The target was a VOC family protein from Actinomycetota.

Target sequence: MHFEIPAQDTTRAQKFYKDMFGWEFQPFEGPTEYNMARISESAGAAVFPSEPGAIRVVFDVDDINAGAAKLRDAGGEADDPQPVPSMGWFVTGKDTEGNSIGLWQNDSSAPGPS

Starting antibody Fv, with VH and VL each numbered sequentially: VH: QVQLQESGPGLVKPSETLSLTCTVSGFSVSFIFLHWVRQAPGKGLEWLGVIYEHIPGSYNTPFTSRLTISVDTSKNQFSLKLSSVTAADTAVYYCARDENIPIDHWGQGTLVTVSS VL: EIVLTQSPDFQSVTPKEKVTITCRASQSVDDYLHWYQQKPDQSPKLLIKHASTLESGIPSRFSGSGSGTDFTLTINSLEAEDAATYYCQQTYTSRWTFGQGTKLEIK

This is the structural model for those sequences.
Amino acid sequence: MHFEIPAQDTTRAQKFYKDMFGWEFQPFEGPTEYNMARISESAGAAVFPSEPGAIRVVFDVDDINAGAAKLRDAGGEADDPQPVPSMGWFVTGKDTEGNSIGLWQNDSSAPGPS
Amino acid sequence: QVQLQESGPGLVKPSETLSLTCTVSGFSVSFIFLHWVRQAPGKGLEWLGVIYEHIPGSYNTPFTSRLTISVDTSKNQFSLKLSSVTAADTAVYYCARDENIPIDHWGQGTLVTVSS
Amino acid sequence: EIVLTQSPDFQSVTPKEKVTITCRASQSVDDYLHWYQQKPDQSPKLLIKHASTLESGIPSRFSGSGSGTDFTLTINSLEAEDAATYYCQQTYTSRWTFGQGTKLEIK
Repeated sequence: MHFEIPAQDTTRAQKFYKDMFGWEFQPFEGPTEYNMARISESAGAAVFPSEPGAIRVVFDVDDINAGAAKLRDAGGEADDPQPVPSMGWFVTGKDTEGNSIGLWQNDSSAPGPS
Repeated sequence: QVQLQESGPGLVKPSETLSLTCTVSGFSVSFIFLHWVRQAPGKGLEWLGVIYEHIPGSYNTPFTSRLTISVDTSKNQFSLKLSSVTAADTAVYYCARDENIPIDHWGQGTLVTVSS
Repeated sequence: EIVLTQSPDFQSVTPKEKVTITCRASQSVDDYLHWYQQKPDQSPKLLIKHASTLESGIPSRFSGSGSGTDFTLTINSLEAEDAATYYCQQTYTSRWTFGQGTKLEIK
């Protein structure tokens, strides 16, 4: 699973998580600033510039269409799956409490945007 | 035991695409930083880029237009594609693992020669 | 780009000697400076991470020190097997860079 952490000051936020938990951040080049940390063998975290808000949890699924359907059936909300070229598929959704969540399927054959 | 092994053609013609695969064992390619590094004959180490999960790869500045790193979780492999190669791209190419910054395990390396 | 400049480029050394290699960064990299050893015809091997932390399985004769811009790798009692090229590396920015290398040869 993956945690997306919004921060007004990404340097300050990264220092906080490093001081608290020993997370080491790798900045990634891209259209927006995105700083990645591996926090366990099954979890990662990202710190990125944004207005203060809730941390979003992104869950890995084996089948993105089945995951989206299950999320809706469980009382949540799920947008249509969107491809990330050569990487996989993501779904933006909400749980029953209105908290933002994400679903991710790894798929190296994922197409470009349609 | 953690192991990484590069594979691919040792000879590539100028202007073509260099393509390499790294096969790993003893760990999963998921939730881990995966790197490519190269070394021209008799020269130093040059970092090419990193990939992590679903995040688009982060590439060294000279390579941003030519380099793609990708992961195949079903085969437990990751790969490098470098387009429009020239003789300057002749090097030993290493794949590498990075559990918690920095790189902690390296492949054996594979020499790729760019020549007519 | 952060440039790492190592000194010396090359040194001929005698076993049992204390050897010091320096790495100077063009700007501060805090403690995000690491050291690798590359023996002839081999892959690099991590020696020291975060300026001074010895990687598991590395002999205690290796040590690292420094922060900011000036860093040192020390081999307290050189052994013949330490003949290799040594690289410093910074991970402070998204664009990782290595020093040019320091080659140690046995006299």

All structures and binding effects described here came from computation, not measurement.

## Step 1: VH H54L

Carrying VH H54L, the binder was predicted to bind far better than the starting design, and it became the template. In CDR-H2, the histidine had rested against target His2 and Trp104. Leucine kept both and reached target Val58, suggesting that this largely hydrophobic patch of sheet preferred a nonpolar partner. VH Glu53, Pro56 and Val71 also picked up contacts with target Trp104, Val84 and Ser108, respectively.

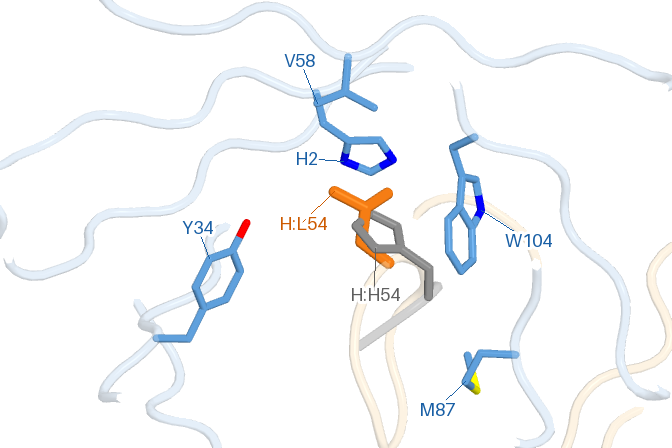
VH H54L, with the old side chain gray, the new one orange, and target residues including His2, Val58 and Trp104 blue. The close-ups each come from a single predicted structure, whose polar contacts are dashed; only those that persist from model to model count as bonds in the text.

## Step 2: VL T93I

The VL T93I variant showed much poorer predicted binding and was dropped. This CDR-L3 threonine had only grazed target Pro27, yet with isoleucine the binder could not be placed reliably. So slight a contact did not explain the loss.

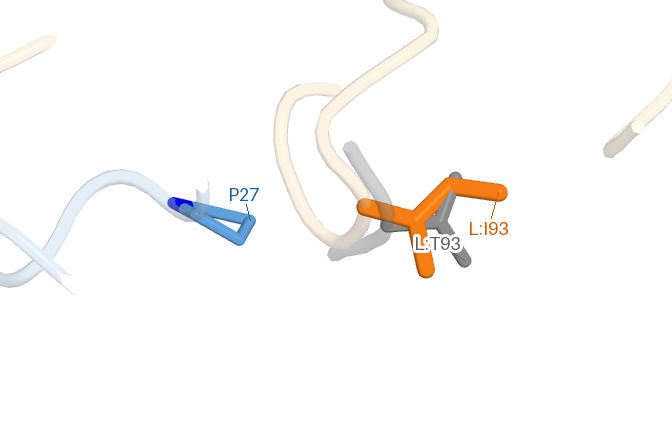
VL T93I beside target Pro27.

## Step 3: VH I32T

With VH I32T, the binder was expected to be about as strong as the template, which was retained. The CDR-H1 isoleucine had leaned on target Arg38, which the smaller threonine hardly reached. A new hydrogen bond from VH Tyr52 to target His2 may have compensated.

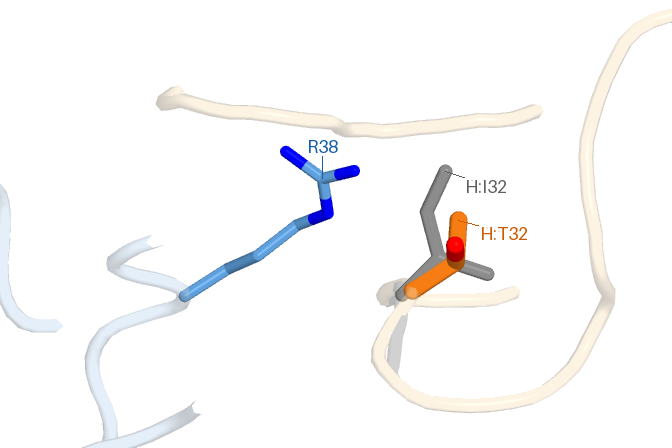
VH I32T beside target Arg38.

## Step 4: VH I32Y

Relative to the template, VH I32Y was predicted to bind worse, and it was not kept. Tyrosine preserved the packing on target Arg38 and added a hydrogen bond to it, while VH Glu53 gained one to target Asn106. These apparent gains left the decline unexplained.

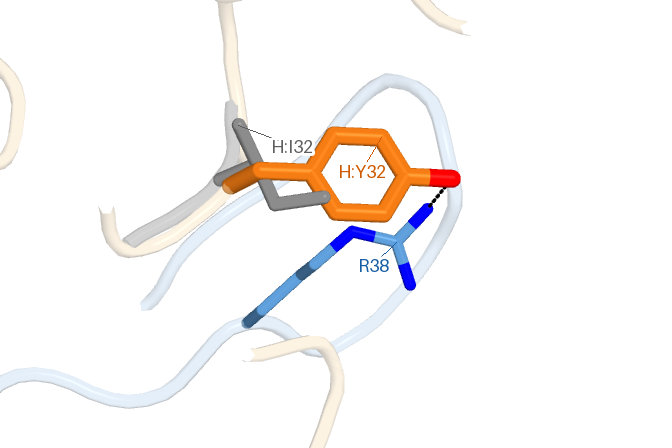
VH I32Y beside target Arg38.

## Step 5: VH F31Q and VL H50S

Modelled binding by the variant with VH F31Q and VL H50S trailed far behind the template's, and both replacements were discarded. No dependable complex emerged. VH Phe31 had nestled among target Met1, His2 and Glu41 to Ala43, whereas VL His50 had merely brushed target Glu24. Losing the phenyl ring seemed the likelier cause, though this step could not separate the two.

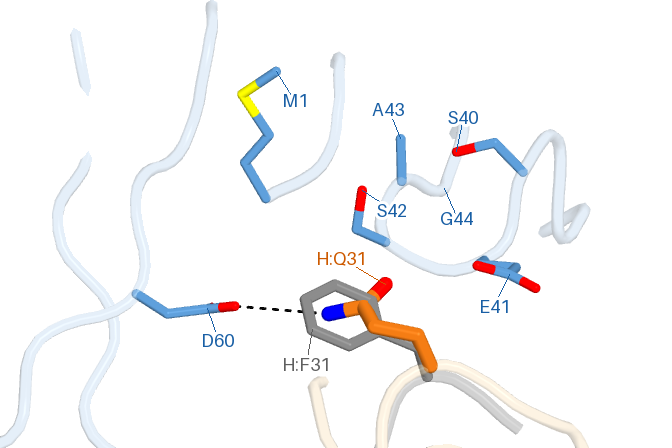
VH F31Q with target Met1, Ser40 to Gly44, and Asp60.

## Step 6: VH I32W and L54Q

In silico, VH I32W with VH L54Q sharply lowered affinity, so the template stood. Tryptophan still lay against target Arg38, but the polar glutamine left the leucine's site on target His2, Val58 and Trp104 for Asn106. The binder shifted, and VH Phe31 lost target Met1 and Ala43. Either added bulk or lost hydrophobic packing could have been responsible.

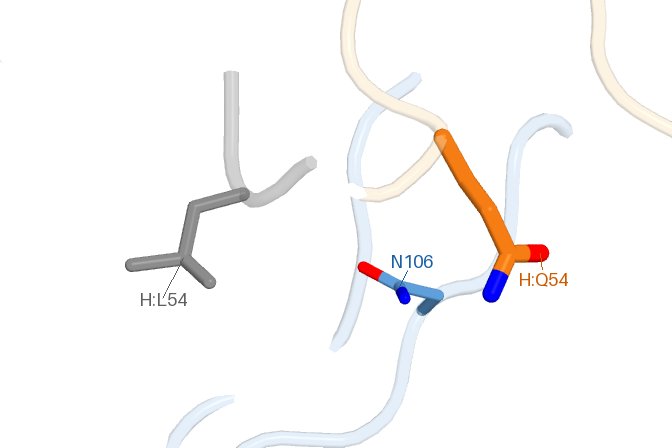
VH L54Q near target Asn106, with the old binder laid onto the new pose.

## Step 7: VH F31T

Carrying VH F31T, the binder was predicted to bind far worse than the template and was set aside. Its position on the target became uncertain, this time from changing the CDR-H1 phenylalanine alone. A short threonine presumably could not cover the surface that the ring had occupied between the target's N-terminus and Glu41 to Ala43.

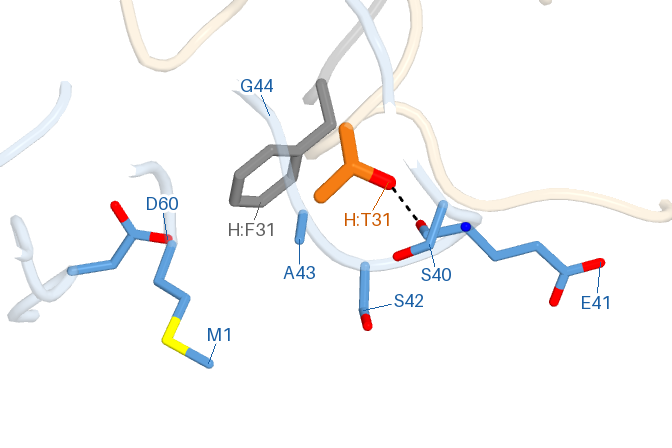
VH F31T with target Met1, Ser40 to Gly44, and Asp60.

## Step 8: VH F31Y

The VH F31Y variant showed better computed binding and became the template. Tyrosine retained the ring's packing and the backbone hydrogen bond to target Arg38, while its hydroxyl bonded to target Asp60 and the backbone of Met1. Satisfying these polar groups at the ring's edge apparently outweighed losing the contacts of VH Glu53 with target Trp104 and VH Val71 with target Ser108.

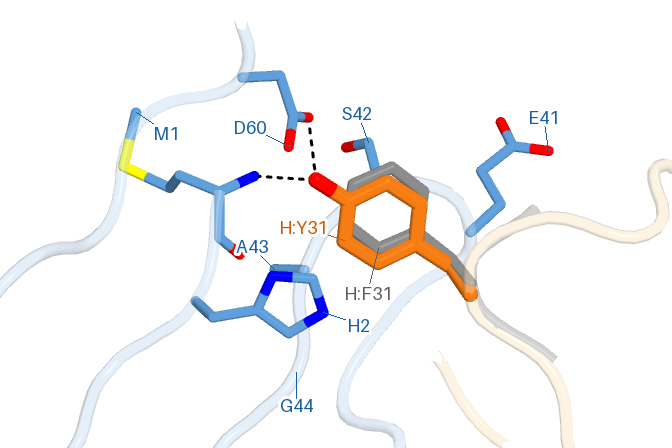
VH F31Y with target Met1, His2, Glu41 to Gly44, and Asp60.

## Step 9: VH Y59R

With VH Y59R, the binder was expected to be much weaker than the template, which stayed. The CDR-H2 tyrosine had made no lasting target contact. Arginine reached target Phe28, and VL Arg95 gained a salt bridge to target Glu29. However, VH Glu53, Leu54 and Ile55 lost their packing on target His2, Phe90 and Tyr34, respectively, so the new contacts may have come at the expense of the loop's fit.

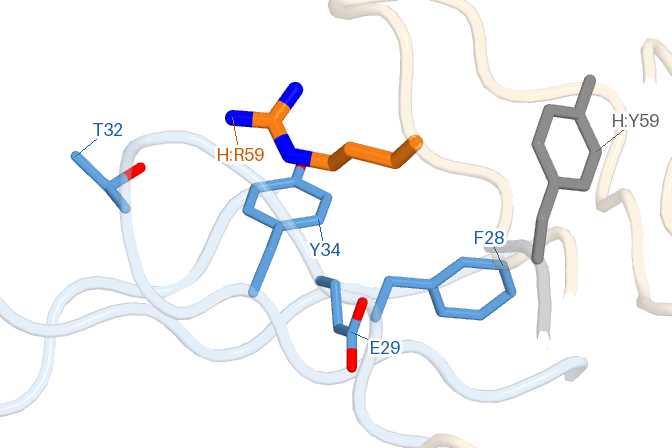
VH Y59R near target Phe28, Glu29 and Tyr34, with the old binder laid onto the new pose.

## Step 10: VH Y52S

Relative to the template, VH Y52S was predicted to bind far worse, and it was dropped. The tyrosine had lain across target His2, Phe28 and Met36, and with serine no convincing binding mode was found. Removing the ring probably left a hole in CDR-H2's hydrophobic contact surface.

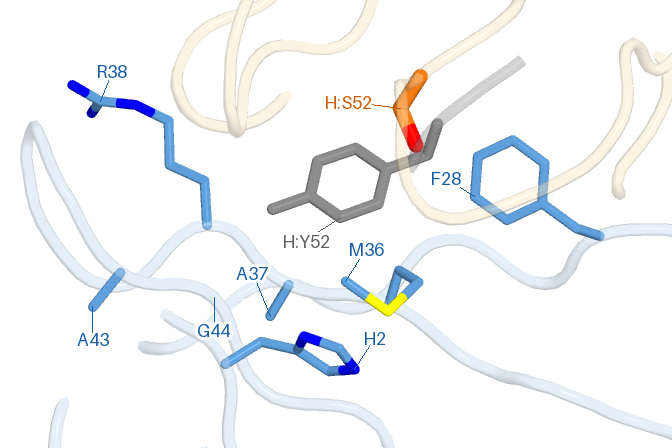
VH Y52S with target residues including His2, Phe28 and Met36.

## Step 11: VH D98N and N100K

Modelled binding by the variant with VH D98N and N100K surpassed that of the template, and both replacements were carried forward. The original CDR-H3 residues had only skimmed the target. Now VH Asn98 hydrogen-bonded to target Gln26, while VH Lys100 lay along target Glu24 and bonded to the backbone of Gly22. VL His50 and the VH Ile101 backbone also gained hydrogen bonds to that glutamate. A more positive loop plausibly suited this acidic spot, but neither replacement was tested alone.

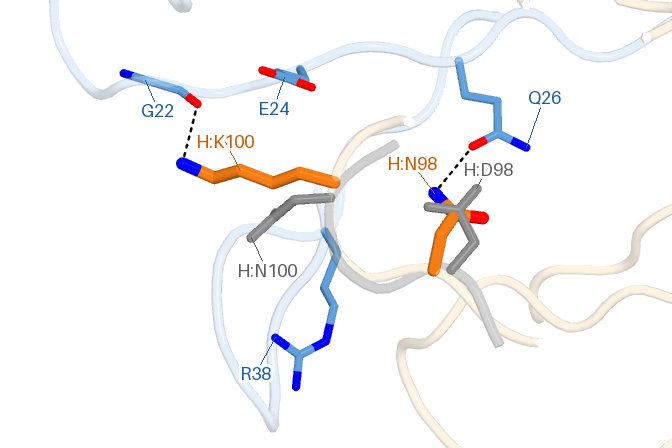
VH D98N and N100K with target Gly22, Glu24, Gln26 and Arg38.

## Step 12: VH I101E

VH I101E lowered the computed affinity and was not kept. Isoleucine had rested on target Gln26 with its backbone bonded to target Glu24. Glutamate made only glancing contacts, and VL His50 lost its own bond to target Glu24. Charge repulsion and lost nonpolar packing were both plausible causes.

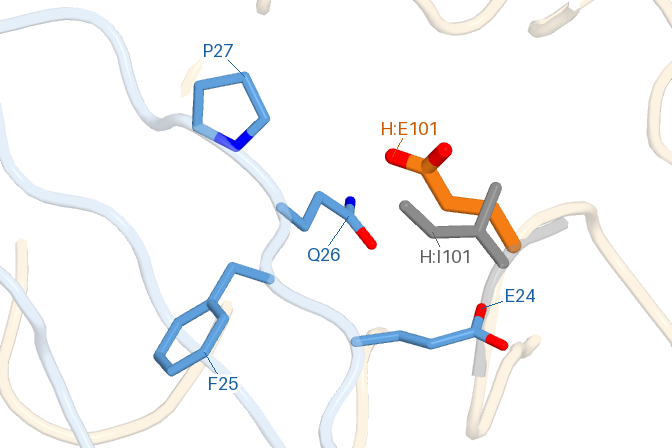
VH I101E with target Glu24 to Pro27.

## Step 13: VH S30R

Carrying VH S30R, the binder was predicted to bind better and became the template. The CDR-H1 serine had scarcely reached target Glu41 and Asn106, whereas the long arginine formed a salt bridge with target Asp60. Its charge may also have eased the repulsion between that aspartate and nearby VH Glu53, which gained a hydrogen bond to target Trp104.

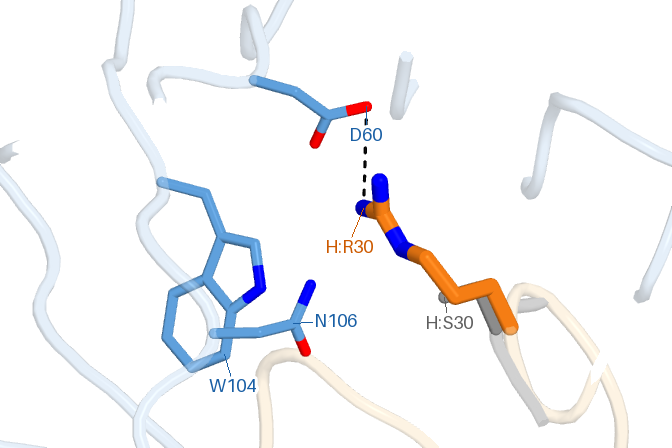
VH S30R with target Asp60, Trp104 and Asn106.

## Step 14: VH I32W and E53L

The variant with VH I32W and E53L showed much poorer predicted binding and was discarded. Leucine removed the like charge near target Asp60, but gave up the glutamate's hydrogen bonds to target His2, Trp104 and Asn106, leaving a backbone bond to Trp104. Tryptophan stayed on target Arg38, while VH Tyr31 lost its packing on target Met1 and Ala43. That echoed step 6 and hinted that the tryptophan disturbed its neighbour, although VH I32W was never isolated.

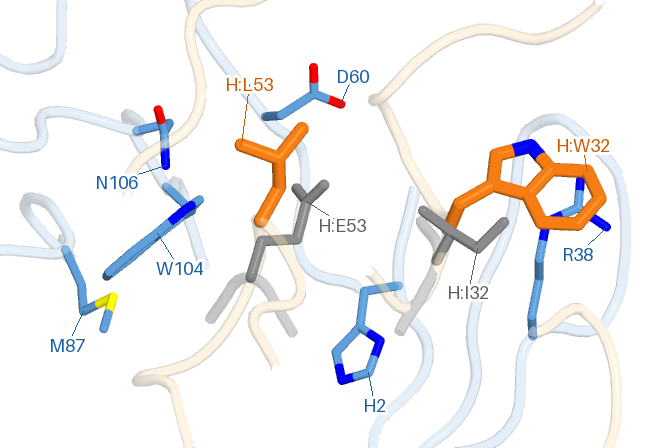
VH I32W and E53L with target residues including His2, Arg38, Trp104 and Asn106.

## Step 15: VH L54V and VL S94D

With VH L54V and VL S94D, the binder was expected to be much weaker, and the template stood. Leucine had by now spanned target His2, Phe90 and Trp104, but valine held only the last. In CDR-L3, aspartate kept the serine's contacts with target Phe28 and Glu29 and added Pro27, but put one acid beside another. Either change could have hurt.

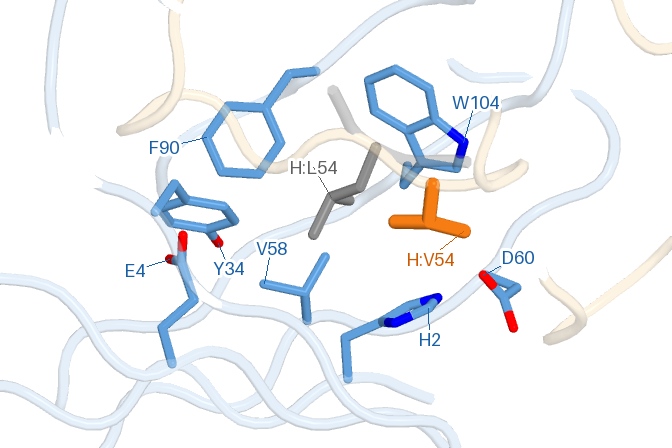
VH L54V with target residues including His2, Phe90 and Trp104.

## Step 16: VH I51V

Relative to the template, VH I51V was predicted to bind about the same, and it was not adopted. Valine touched target Met87 as isoleucine had, so the extra methyl group seemed dispensable, even though VH Leu54 lost contact with target Phe90.

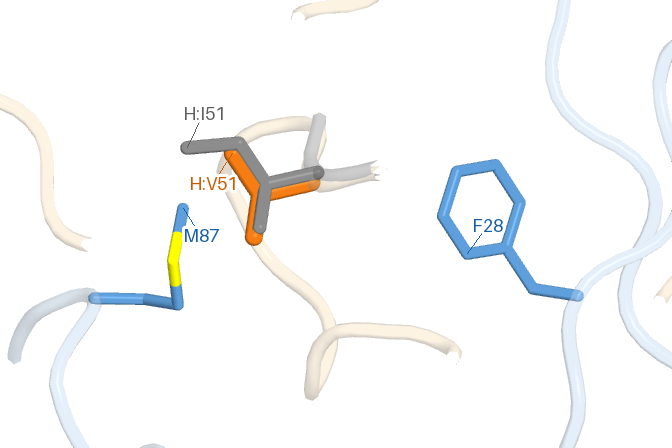
VH I51V with target Phe28 and Met87.

## Step 17: VH L54V

Modelled binding by the variant with VH L54V alone fell far short of the template's, so leucine stayed. Valine traded target His2, Phe90 and Trp104 for Met87. Alongside it, VH Glu53 lost target Trp104 and VH Ile55 lost target Phe28. Valine thus did damage without VL S94D, suggesting that the site needed leucine's reach and shape as well as its hydrophobicity.

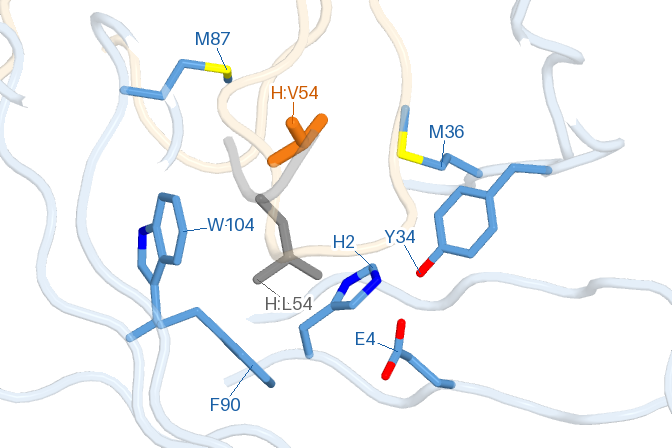
VH L54V with target residues including His2, Met87, Phe90 and Trp104.

## Step 18: VH I55V

In silico, VH I55V left affinity essentially unaltered, and the template was retained. Valine met the same target residues as isoleucine, Phe28, Tyr34 and Met36, so a smaller branched side chain apparently sufficed here.

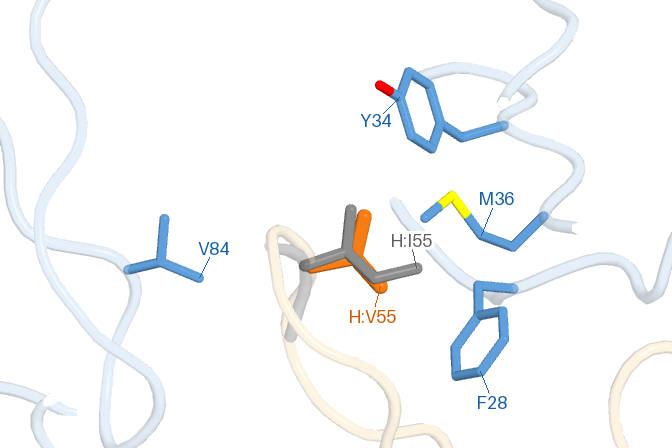
VH I55V with target Phe28, Tyr34, Met36 and Val84.

## The final design

The best design was the template from step 13, carrying VH S30R, F31Y, H54L, D98N and N100K with VL unchanged. It was predicted to bind far better than the starting Fv, and its interface was modelled with confidence.

Final sequences: VH: QVQLQESGPGLVKPSETLSLTCTVSGFSVRYIFLHWVRQAPGKGLEWLGVIYELIPGSYNTPFTSRLTISVDTSKNQFSLKLSSVTAADTAVYYCARNEKIPIDHWGQGTLVTVSS VL: EIVLTQSPDFQSVTPKEKVTITCRASQSVDDYLHWYQQKPDQSPKLLIKHASTLESGIPSRFSGSGSGTDFTLTINSLEAEDAATYYCQQTYTSRWTFGQGTKLEIK

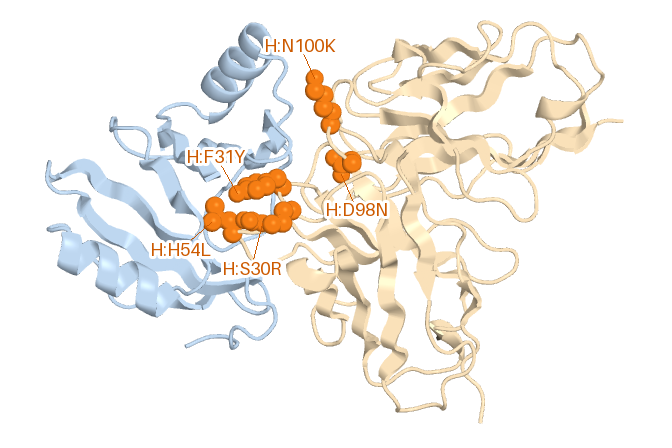
The final complex, with the target pale blue, the binder pale orange, and side chains that differ from the start as orange spheres.

## What the target wanted

The predictions favored an aromatic and aliphatic core from CDR-H1 and CDR-H2. VH position 31 did best with tyrosine, whose ring packed while its hydroxyl reached target Met1 and Asp60. VH position 52 called for its ring against target Phe28 and Met36, a surface shared with VH Phe33 and Ile55, and VH position 54 for leucine against target His2 and Trp104. Valine was tolerated at VH positions 51 and 55.

Around that core, the models preferred complementary polar groups: VH Arg30 facing target Asp60, and the VH Asn98 and Lys100 pair facing target Gln26 and Glu24. They argued against shrinking VH residues 31, 52 or 54, putting a large aromatic at VH position 32, or placing an acid at VH position 101 near target Glu24. They also disfavored VH Y59R and VL T93I, a reminder that residues with little target contact were not necessarily free to change.